# Designing a minibinder against an anti-sigma factor antagonist

A phenylalanine sits in a loop of our target, offering a flat aromatic ring beside helices that carry leucines, isoleucines and acidic side chains. The protein is an anti-sigma B factor antagonist, or stage II sporulation protein AA, from Bacillaceae, and the binder is a helical miniprotein of 91 residues.

Target sequence: MIAFSIKAISEQEAVICLDGDLDIDSTEVVEENILPEMESYSQITFDFSKVPFVDSSGMGLLLNIVHALHDQHKSIKIINVNEDVQIVFDLLQIPEIIGEDIFL

Starting binder: SIIKEILRKLLRRFLERAKNVPEEEFDEFQEEQLEEAEEIVEEDEDLSEEEKEKVKRNARIIFRFFFEKAGFESFKDFIDYLQYRWKKLFQ

Backbone model:
């Protein structure tokens, strides 16, 4: 099960450090714990430095997260994606689906 | 990298074959494609054993992502997206 921590940068900006695999088992944590905590922030950065692995279900969950937050007119960034995960992101053209400017 | 290029070739092969597969056959099609991709990788004489395992793992992720319909609500929309993405990916 994925864990997370929140580093508030300001009243409007937070960094969410994800810790663990992003997969089907992460869905409940993301939807019931992570996303509700994001309601008060307008600028959100997901830090993937402690995410070693993202499977196909995790990729879909990420797309849903970004879509949901964009519908709320929030700014999203993703940082520190490891090389193995980045290869899959690139081949699936995830940046083209959700925005190349999201990835730093 | 050689890993990325092999994955690109496997994805191209998958996407080209997927465009004509009926929805009711897609689950079996995906499993067949994963098995064939793993066989192709295992027989590659230029990859180390570590590289083969990485390619097979990532191919499984990539193929299952497309099987899960990438968040599309209908199979037809998913197939149309695959055909559009395939052209952009390999232009």
């Amino acid at each position: 099960m994925i864990a997370f921590s929140i580093k508030a940068i300001s009243e409007q900006e937070a960094v969410i450090c994800l810790d663990g695999d992003l997969d089907i088992d992460s869905t409940e944590v993301v939807e019931e714990n992570i996303l509700p905590e994001m309601e008060s922030y307008s600028q959100i950065t997901f830090d993937f430095s402690k995410v070693p692995f993202v499977d196909s279900s995790g990729m879909g969950l990420l797309l849903n997260i970004v879509h949901a937050l964009h519908d709320q007119h929030k700014s999203i960034k993703i940082i520190n994606v490891n090389e193995d995960v980045q290869i899959v992101f690139d081949l699936l053209q995830i940046p083209e689906i959700i925005g190349e400017d999201i990835f730093l | 990298s050689i890993i990325k290029e092999i994955l690109r070739k496997l994805l191209r092969r998958f996407l080209e074959r997927a465009k004509n597969v009926p929805e009711e056959e897609f689950d079996e099609f995906q499993e067949e494609q994963l098995e064939e991709a793993e066989e192709i990788v295992e027989e590659d004489e230029d990859l180390s054993e570590e590289e083969k395992e990485k390619v097979k793992r990532n191919a499984r992720i990539i193929f299952r992502f497309f099987f899960e319909k990438a968040g599309f609500e209908s199979f037809k929309d998913f197939i149309d997206y695959l055909q559009y993405r395939w052209k952009k990916l390999f232009q």

Every structure and outcome here is a computed view of the interface, with no laboratory measurement behind it. Mutations are always in the binder, and each mutant is compared with the parent, the best design so far.

## The helix 3 face and its neighbours

The first mutant combines E68H and Y81F. Loop residue E68 hydrogen-bonds to target S56, and Y81 in helix 4 rests on target I97. Neither mutant nor parent is predicted to be the better binder, so the parent stays. H68 only grazes S56, while F81 keeps the I97 contact. The hydrogen bond and the tyrosine hydroxyl seem dispensable here, though new packing on target L91 may compensate.

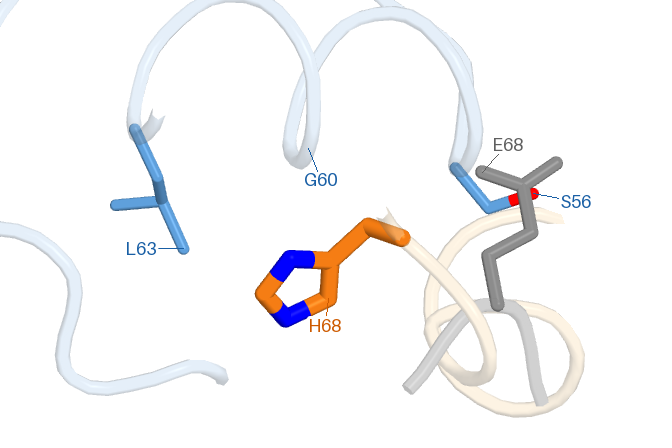
E68H near target S56, G60 and L63, with the old side chain gray, the new one orange and target residues blue. In every panel, a dashed line is a polar contact in that particular model; only those that persist from model to model count as bonds in the text.

Next come I62W and E68T. I62, in helix 3, lies against target L91 and L92, and E68 bonds to target S56. The predicted effect on affinity is detrimental. The mutant has no reliable placement on the target. Tryptophan may be too bulky for the leucine pair, but the two mutations cannot be separated.

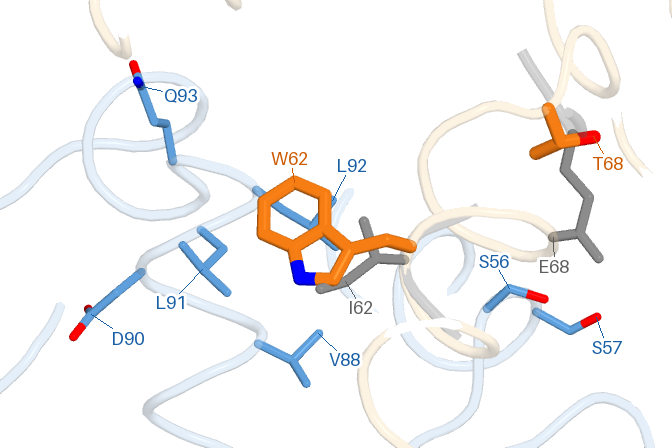
I62W and E68T laid onto the parent's pose, near target S56, V88, L91 and L92.

L11F and R85M alter helices 1 and 4. L11 brushes target L91, while R85 both packs against and hydrogen-bonds to target Q93. This mutant is predicted to rank below the parent as a binder. Its pose is uncertain, but methionine cannot reproduce arginine's hydrogen bonding, and phenylalanine may crowd the interface.

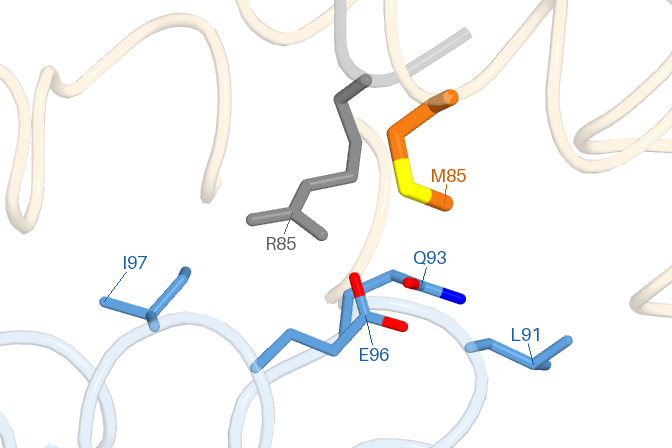
R85M beside target L91, Q93, E96 and I97.

I62T changes only the isoleucine lying on target L91 and L92. Engagement with the target is expected to be impaired. No dependable pose emerges. Threonine keeps the branched shape but is smaller and polar, which suggests that the leucines need a full hydrocarbon partner.

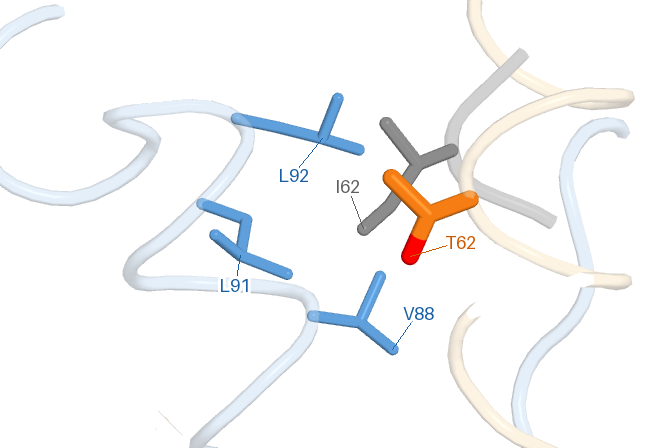
I62T facing target V88, L91 and L92.

R57N and I62M both fall in helix 3. R57 lies on target F53 and forms a salt bridge with target D84, while I62 meets the leucine pair. The modelled interaction loses strength against the parent. Placement is again unresolved. Asparagine lacks arginine's reach and charge, and flexible methionine may fit less snugly than isoleucine.

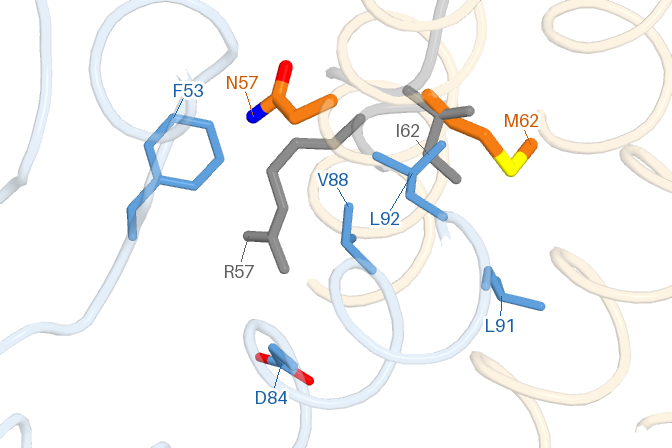
R57N and I62M near target F53, D84, L91 and L92.

Now take I3L with I61T. I3, in helix 1, has no lasting target contact, and I61, in helix 3, covers target F53 and D55. Of the two designs, the mutant is the better predicted binder, and it becomes the parent. L3 just reaches target D84, T61 packs on target D55 and M59, and binder R8 gains target L91. A small polar side chain plausibly suits this partly polar loop, although either mutation could be responsible.

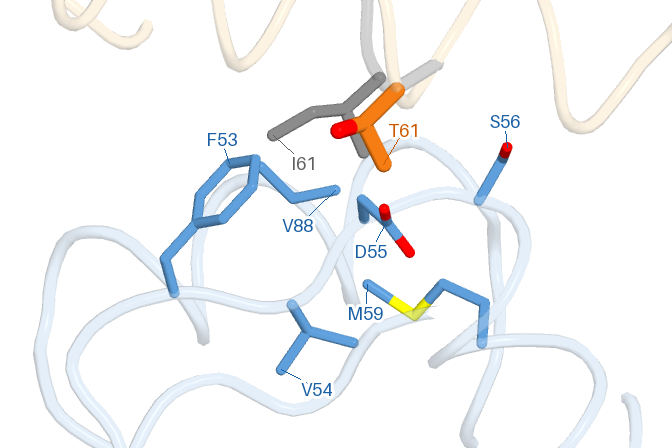
I61T beside target F53, V54, D55 and M59.

## Around the target's I87 and leucine pair

K4V replaces a helix 1 lysine that leans on target I87. The expected effect on affinity is severely detrimental. The mutant cannot be placed with confidence. Valine probably lacks the reach of lysine's long stem, and it has no charge to offer nearby target D90.

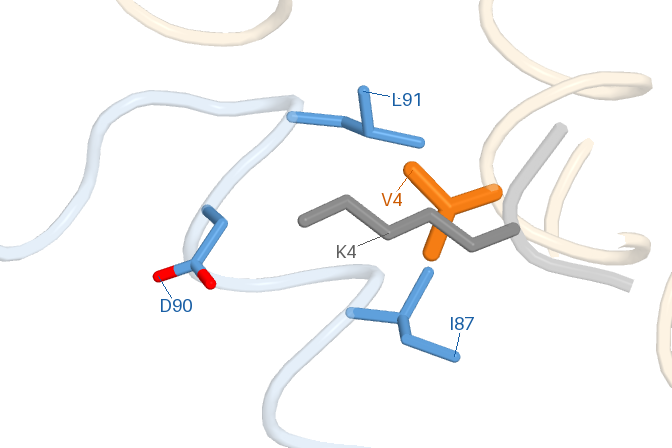
K4V laid onto the parent's pose, near target I87, D90 and L91.

Consider I62V with K88F. In this parent, I62 touches target V88, L91 and L92, while K88 in helix 4 skims target Q93 and E96. The mutant is expected to rank below the parent. V62 keeps V88 and L92 but loses L91, and F88 makes only a glancing contact with Q93. Every replacement at 62 has appeared in a poorer mutant, suggesting a close fit for isoleucine, though only threonine is tested alone.

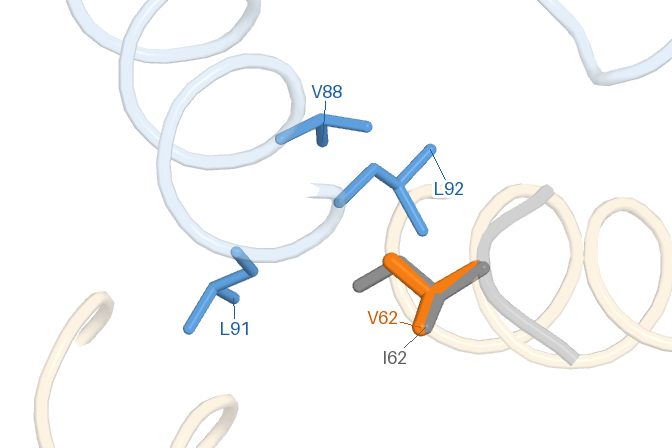
I62V facing target V88, L91 and L92.

L3P and K88E change two lightly engaged residues, L3 near target D84 and K88 near target Q93 and E96. Engagement is predicted to suffer. With no trustworthy pose, we can only infer that proline disturbs helix 1 or that glutamate repels E96.

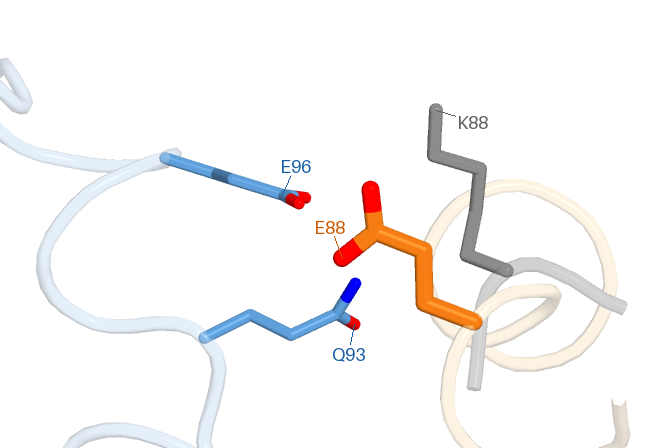
K88E laid onto the parent's pose, near target Q93 and E96.

## The loop after helix 3

R64E and F66R come next. R64, late in helix 3, grazes target S56, and loop residue F66 packs against target L92. The computed interaction gains strength, and both mutations are carried forward. E64 still grazes S56, while R66 has no steady partner. Meanwhile binder L3 settles on target D84 and I87, and binder L11 on target L91. Helix 1 may be seated better, but the mutated residues' own contacts do not explain the gain.

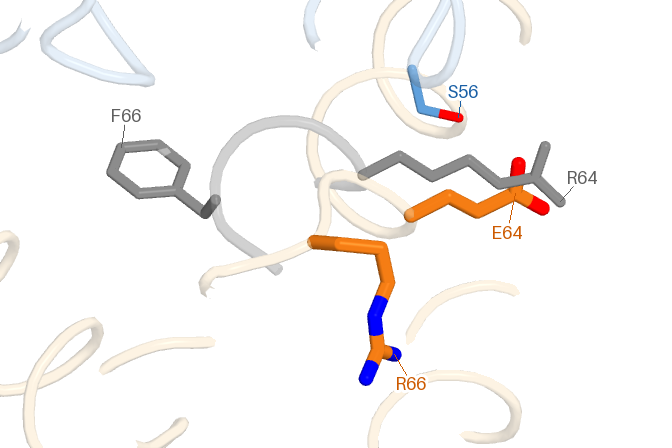
R64E and F66R, with the old binder laid onto the new pose and target S56 drawn.

We then pair R57V with A70L. R57 now forms its salt bridge with target D21 and still lies on target F53, while loop residue A70 touches target I97. The parent is by far the better predicted binder. V57 keeps F53 but loses the salt bridge, and L70 spreads over target L63, I94 and I97. Extra hydrophobic contact thus fails to rescue the mutant. As with R57N, the missing charge is a plausible cause, though neither mutation is isolated.

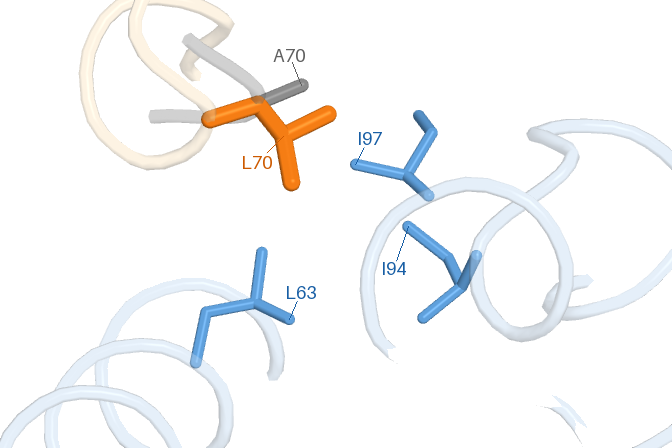
A70L beside target L63, I94 and I97.

E64D shortens the acid that brushes target S56. No effect on affinity is expected, and the parent stays. D64 makes the same faint contact, and binder F65 adds target I94. Side-chain length seems to matter little at this edge.

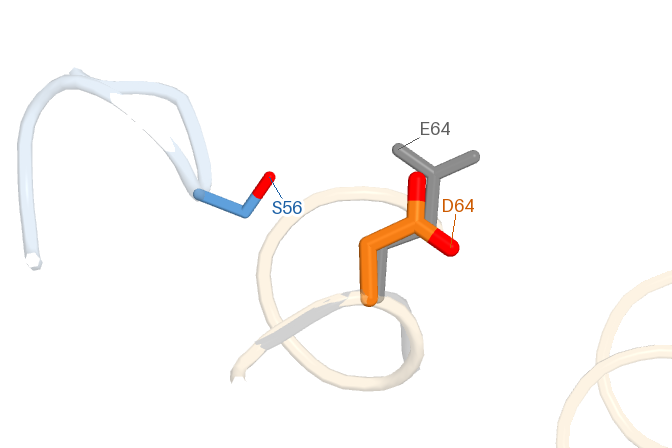
E64D beside target S56.

E64V and F72R alter that same position and a loop phenylalanine that skims target I97. This mutant is predicted to bind less well than the parent. V64 still grazes target S56, and R72 hydrogen-bonds to target Q93, but binder L3, L7 and K54 lose packing on target I87, L91 and D84, respectively. The new bond may come at the cost of a shifted interface.

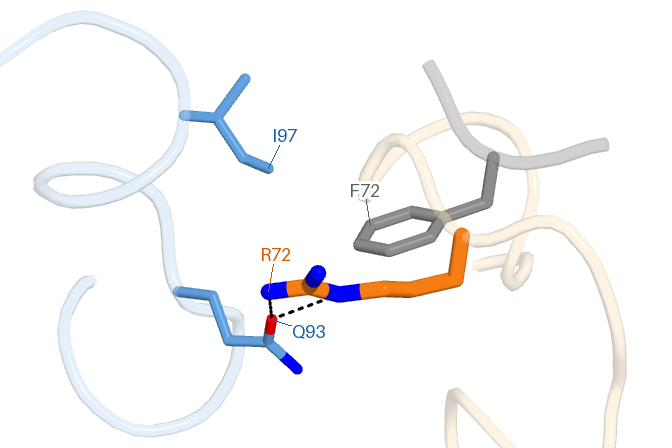
F72R near target Q93 and I97.

## Helix 3, helix 4 and the surrounding surface

N58M is combined with F72E. N58, in helix 3, rests on target V88, and F72 lightly touches target I97. Engagement is expected to be enhanced, and this mutant becomes the parent. M58 spans target D84, I87 and V88, while E72 has no regular contact. Binder K4 forms a salt bridge with target D90, and binder F67 reaches target L63 and I97. Methionine's long nonpolar chain plausibly covers this patch better than asparagine, though F72E may contribute.

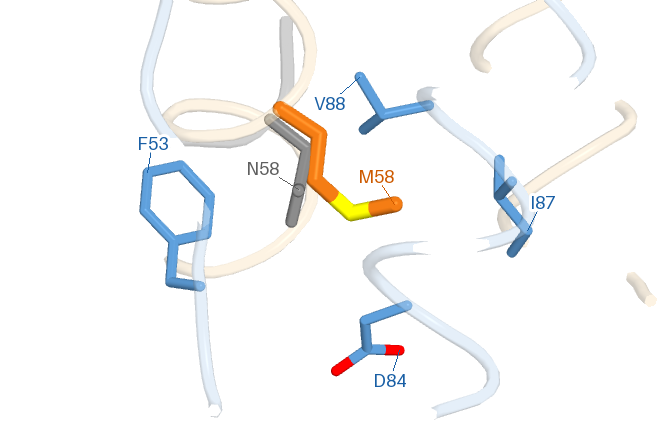
N58M among target F53, D84, I87 and V88.

K76G removes a helix 4 side chain that makes no stable target contact. The predicted interaction strengthens, so G76 joins the parent. Glycine makes no contact either, but binder Y84 now packs on target Q93, and binder R85 trades its hydrogen bond with Q93 for one with the target L91 backbone. The effect appears indirect, perhaps because glycine lets helix 4 settle differently.

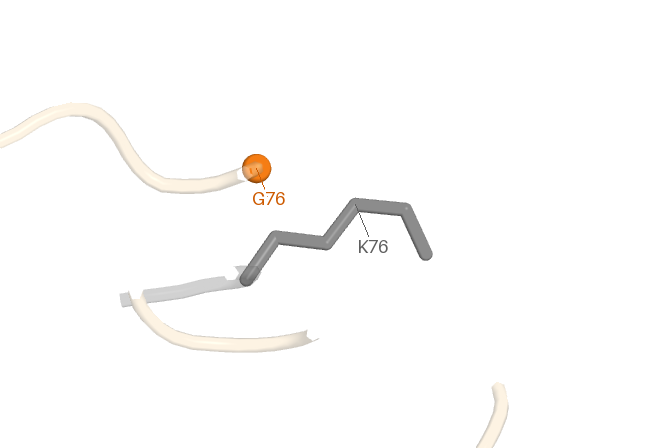
K76G, with no target residue close enough to be drawn.

E64D returns with Y84N. E64 brushes target S56, and Y84 lies across target Q93 and E96. The parent is predicted to be the better binder of the two. D64 keeps its faint contact, but N84 falls away from the target, and binder Y81 loses a hydrogen bond to the target L92 backbone. Since E64D alone was neutral in an earlier parent, the lost aromatic ring is the likelier cause.

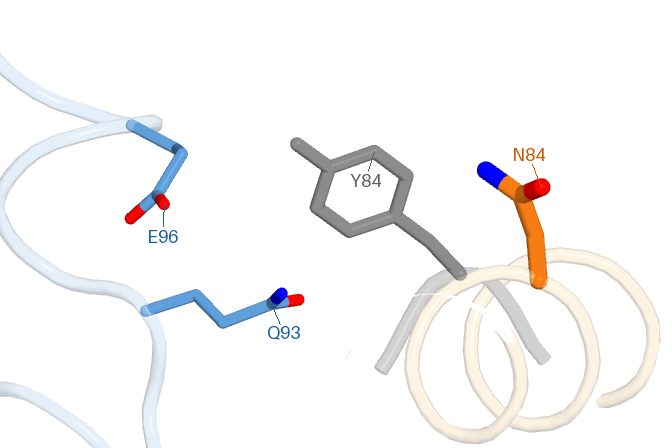
Y84N beside target Q93 and E96.

M58Q is also tried with Y84N. M58 covers target D84, I87 and V88, and Y84 covers target Q93 and E96. The computed effect on affinity is unfavorable. Q58 keeps V88 and hydrogen-bonds to the D84 backbone but gives up I87, while N84 again has no partner. Lost packing could explain this, but Y84N obscures the cost of glutamine itself.

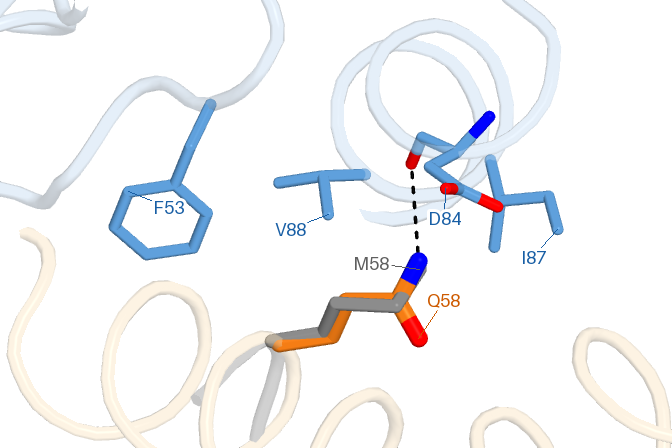
M58Q among target F53, D84, I87 and V88.

E16P and E53R change residues in helices 1 and 3, neither in steady contact with the target. The mutant is expected to rank far below the parent as a binder. Both new residues also stay clear of the target, so contacts offer little explanation. Proline may break helix 1, or the charge reversal may unsettle the binder's fold.

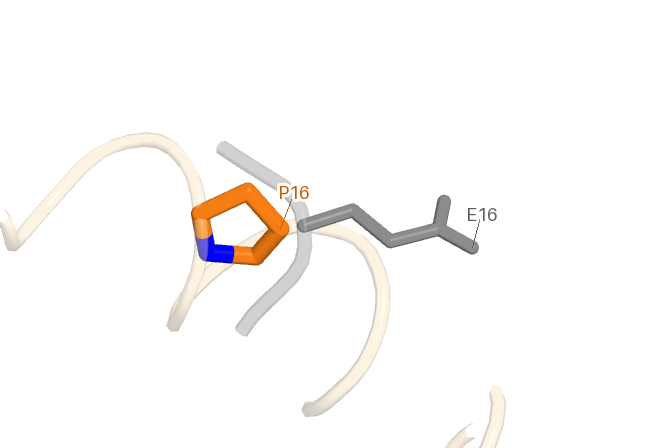
E16P, with no target residue close enough to be drawn.

L7M is paired with E64D. L7, in helix 1, skims target I87 and L91, while E64 skims target S56. Engagement is predicted to be greatly impaired. M7 packs on L91 and D64 still grazes S56, but binder Y81 and R85 lose their hydrogen bonds to the target L92 and L91 backbone, and binder Y84 leaves target Q93. Given the earlier neutral E64D, methionine is the likelier culprit, perhaps by displacing helix 4.

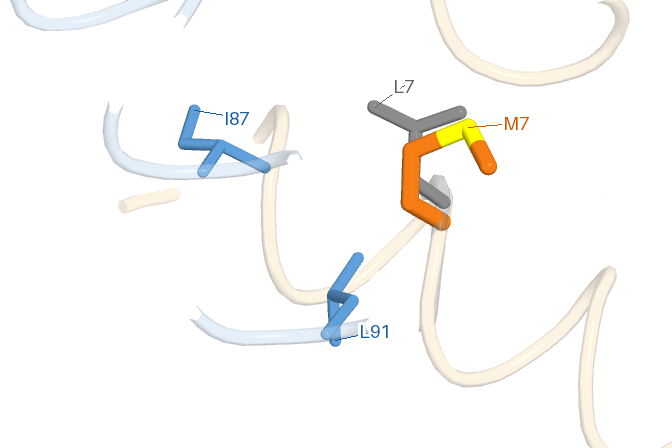
L7M near target I87 and L91.

## The whole interface

The best design is the K76G mutant, which also carries I3L, N58M, I61T, R64E, F66R and F72E. It is predicted to bind far better than the starting design, and its interface is modelled with confidence.

Final binder: SILKEILRKLLRRFLERAKNVPEEEFDEFQEEQLEEAEEIVEEDEDLSEEEKEKVKRMARTIFEFRFEKAGEESFGDFIDYLQYRWKKLFQ

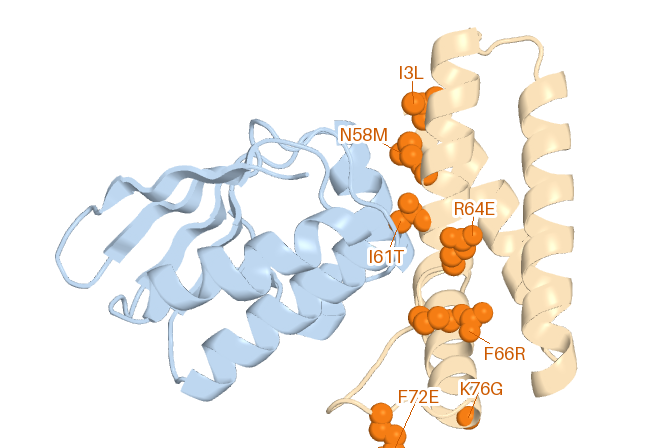
The final complex, with the target pale blue, the binder pale orange and side chains that differ from the start as orange spheres.

The predictions favor a nonpolar centre fitted to target I87, V88, L91 and L92. The binder supplies isoleucine at 62, methionine at 58 and leucines at 11 and 89. Its F65 and F67, never mutated, extend the cover toward target M59, L63, I94 and I97.

At the rim, they favor long, positive side chains, with binder K4, K54 and R57 pairing with target D90, D84 and D21, and R57 also lying on target F53. Small, polar T61 hydrogen-bonds to the target V54 backbone. In helix 4, Y81 and R85 bond to the backbone of the leucine pair, Y84 covers target Q93 and E96, and glycine is preferred over lysine at 76, away from the interface.

The predictions argue against shortening binder K4 or making position 62 polar. With less certainty, because these mutations came in pairs, they also disfavor resizing I62, removing the charge at 57 or the ring at 84, putting methionine at 7, and placing proline in helix 1.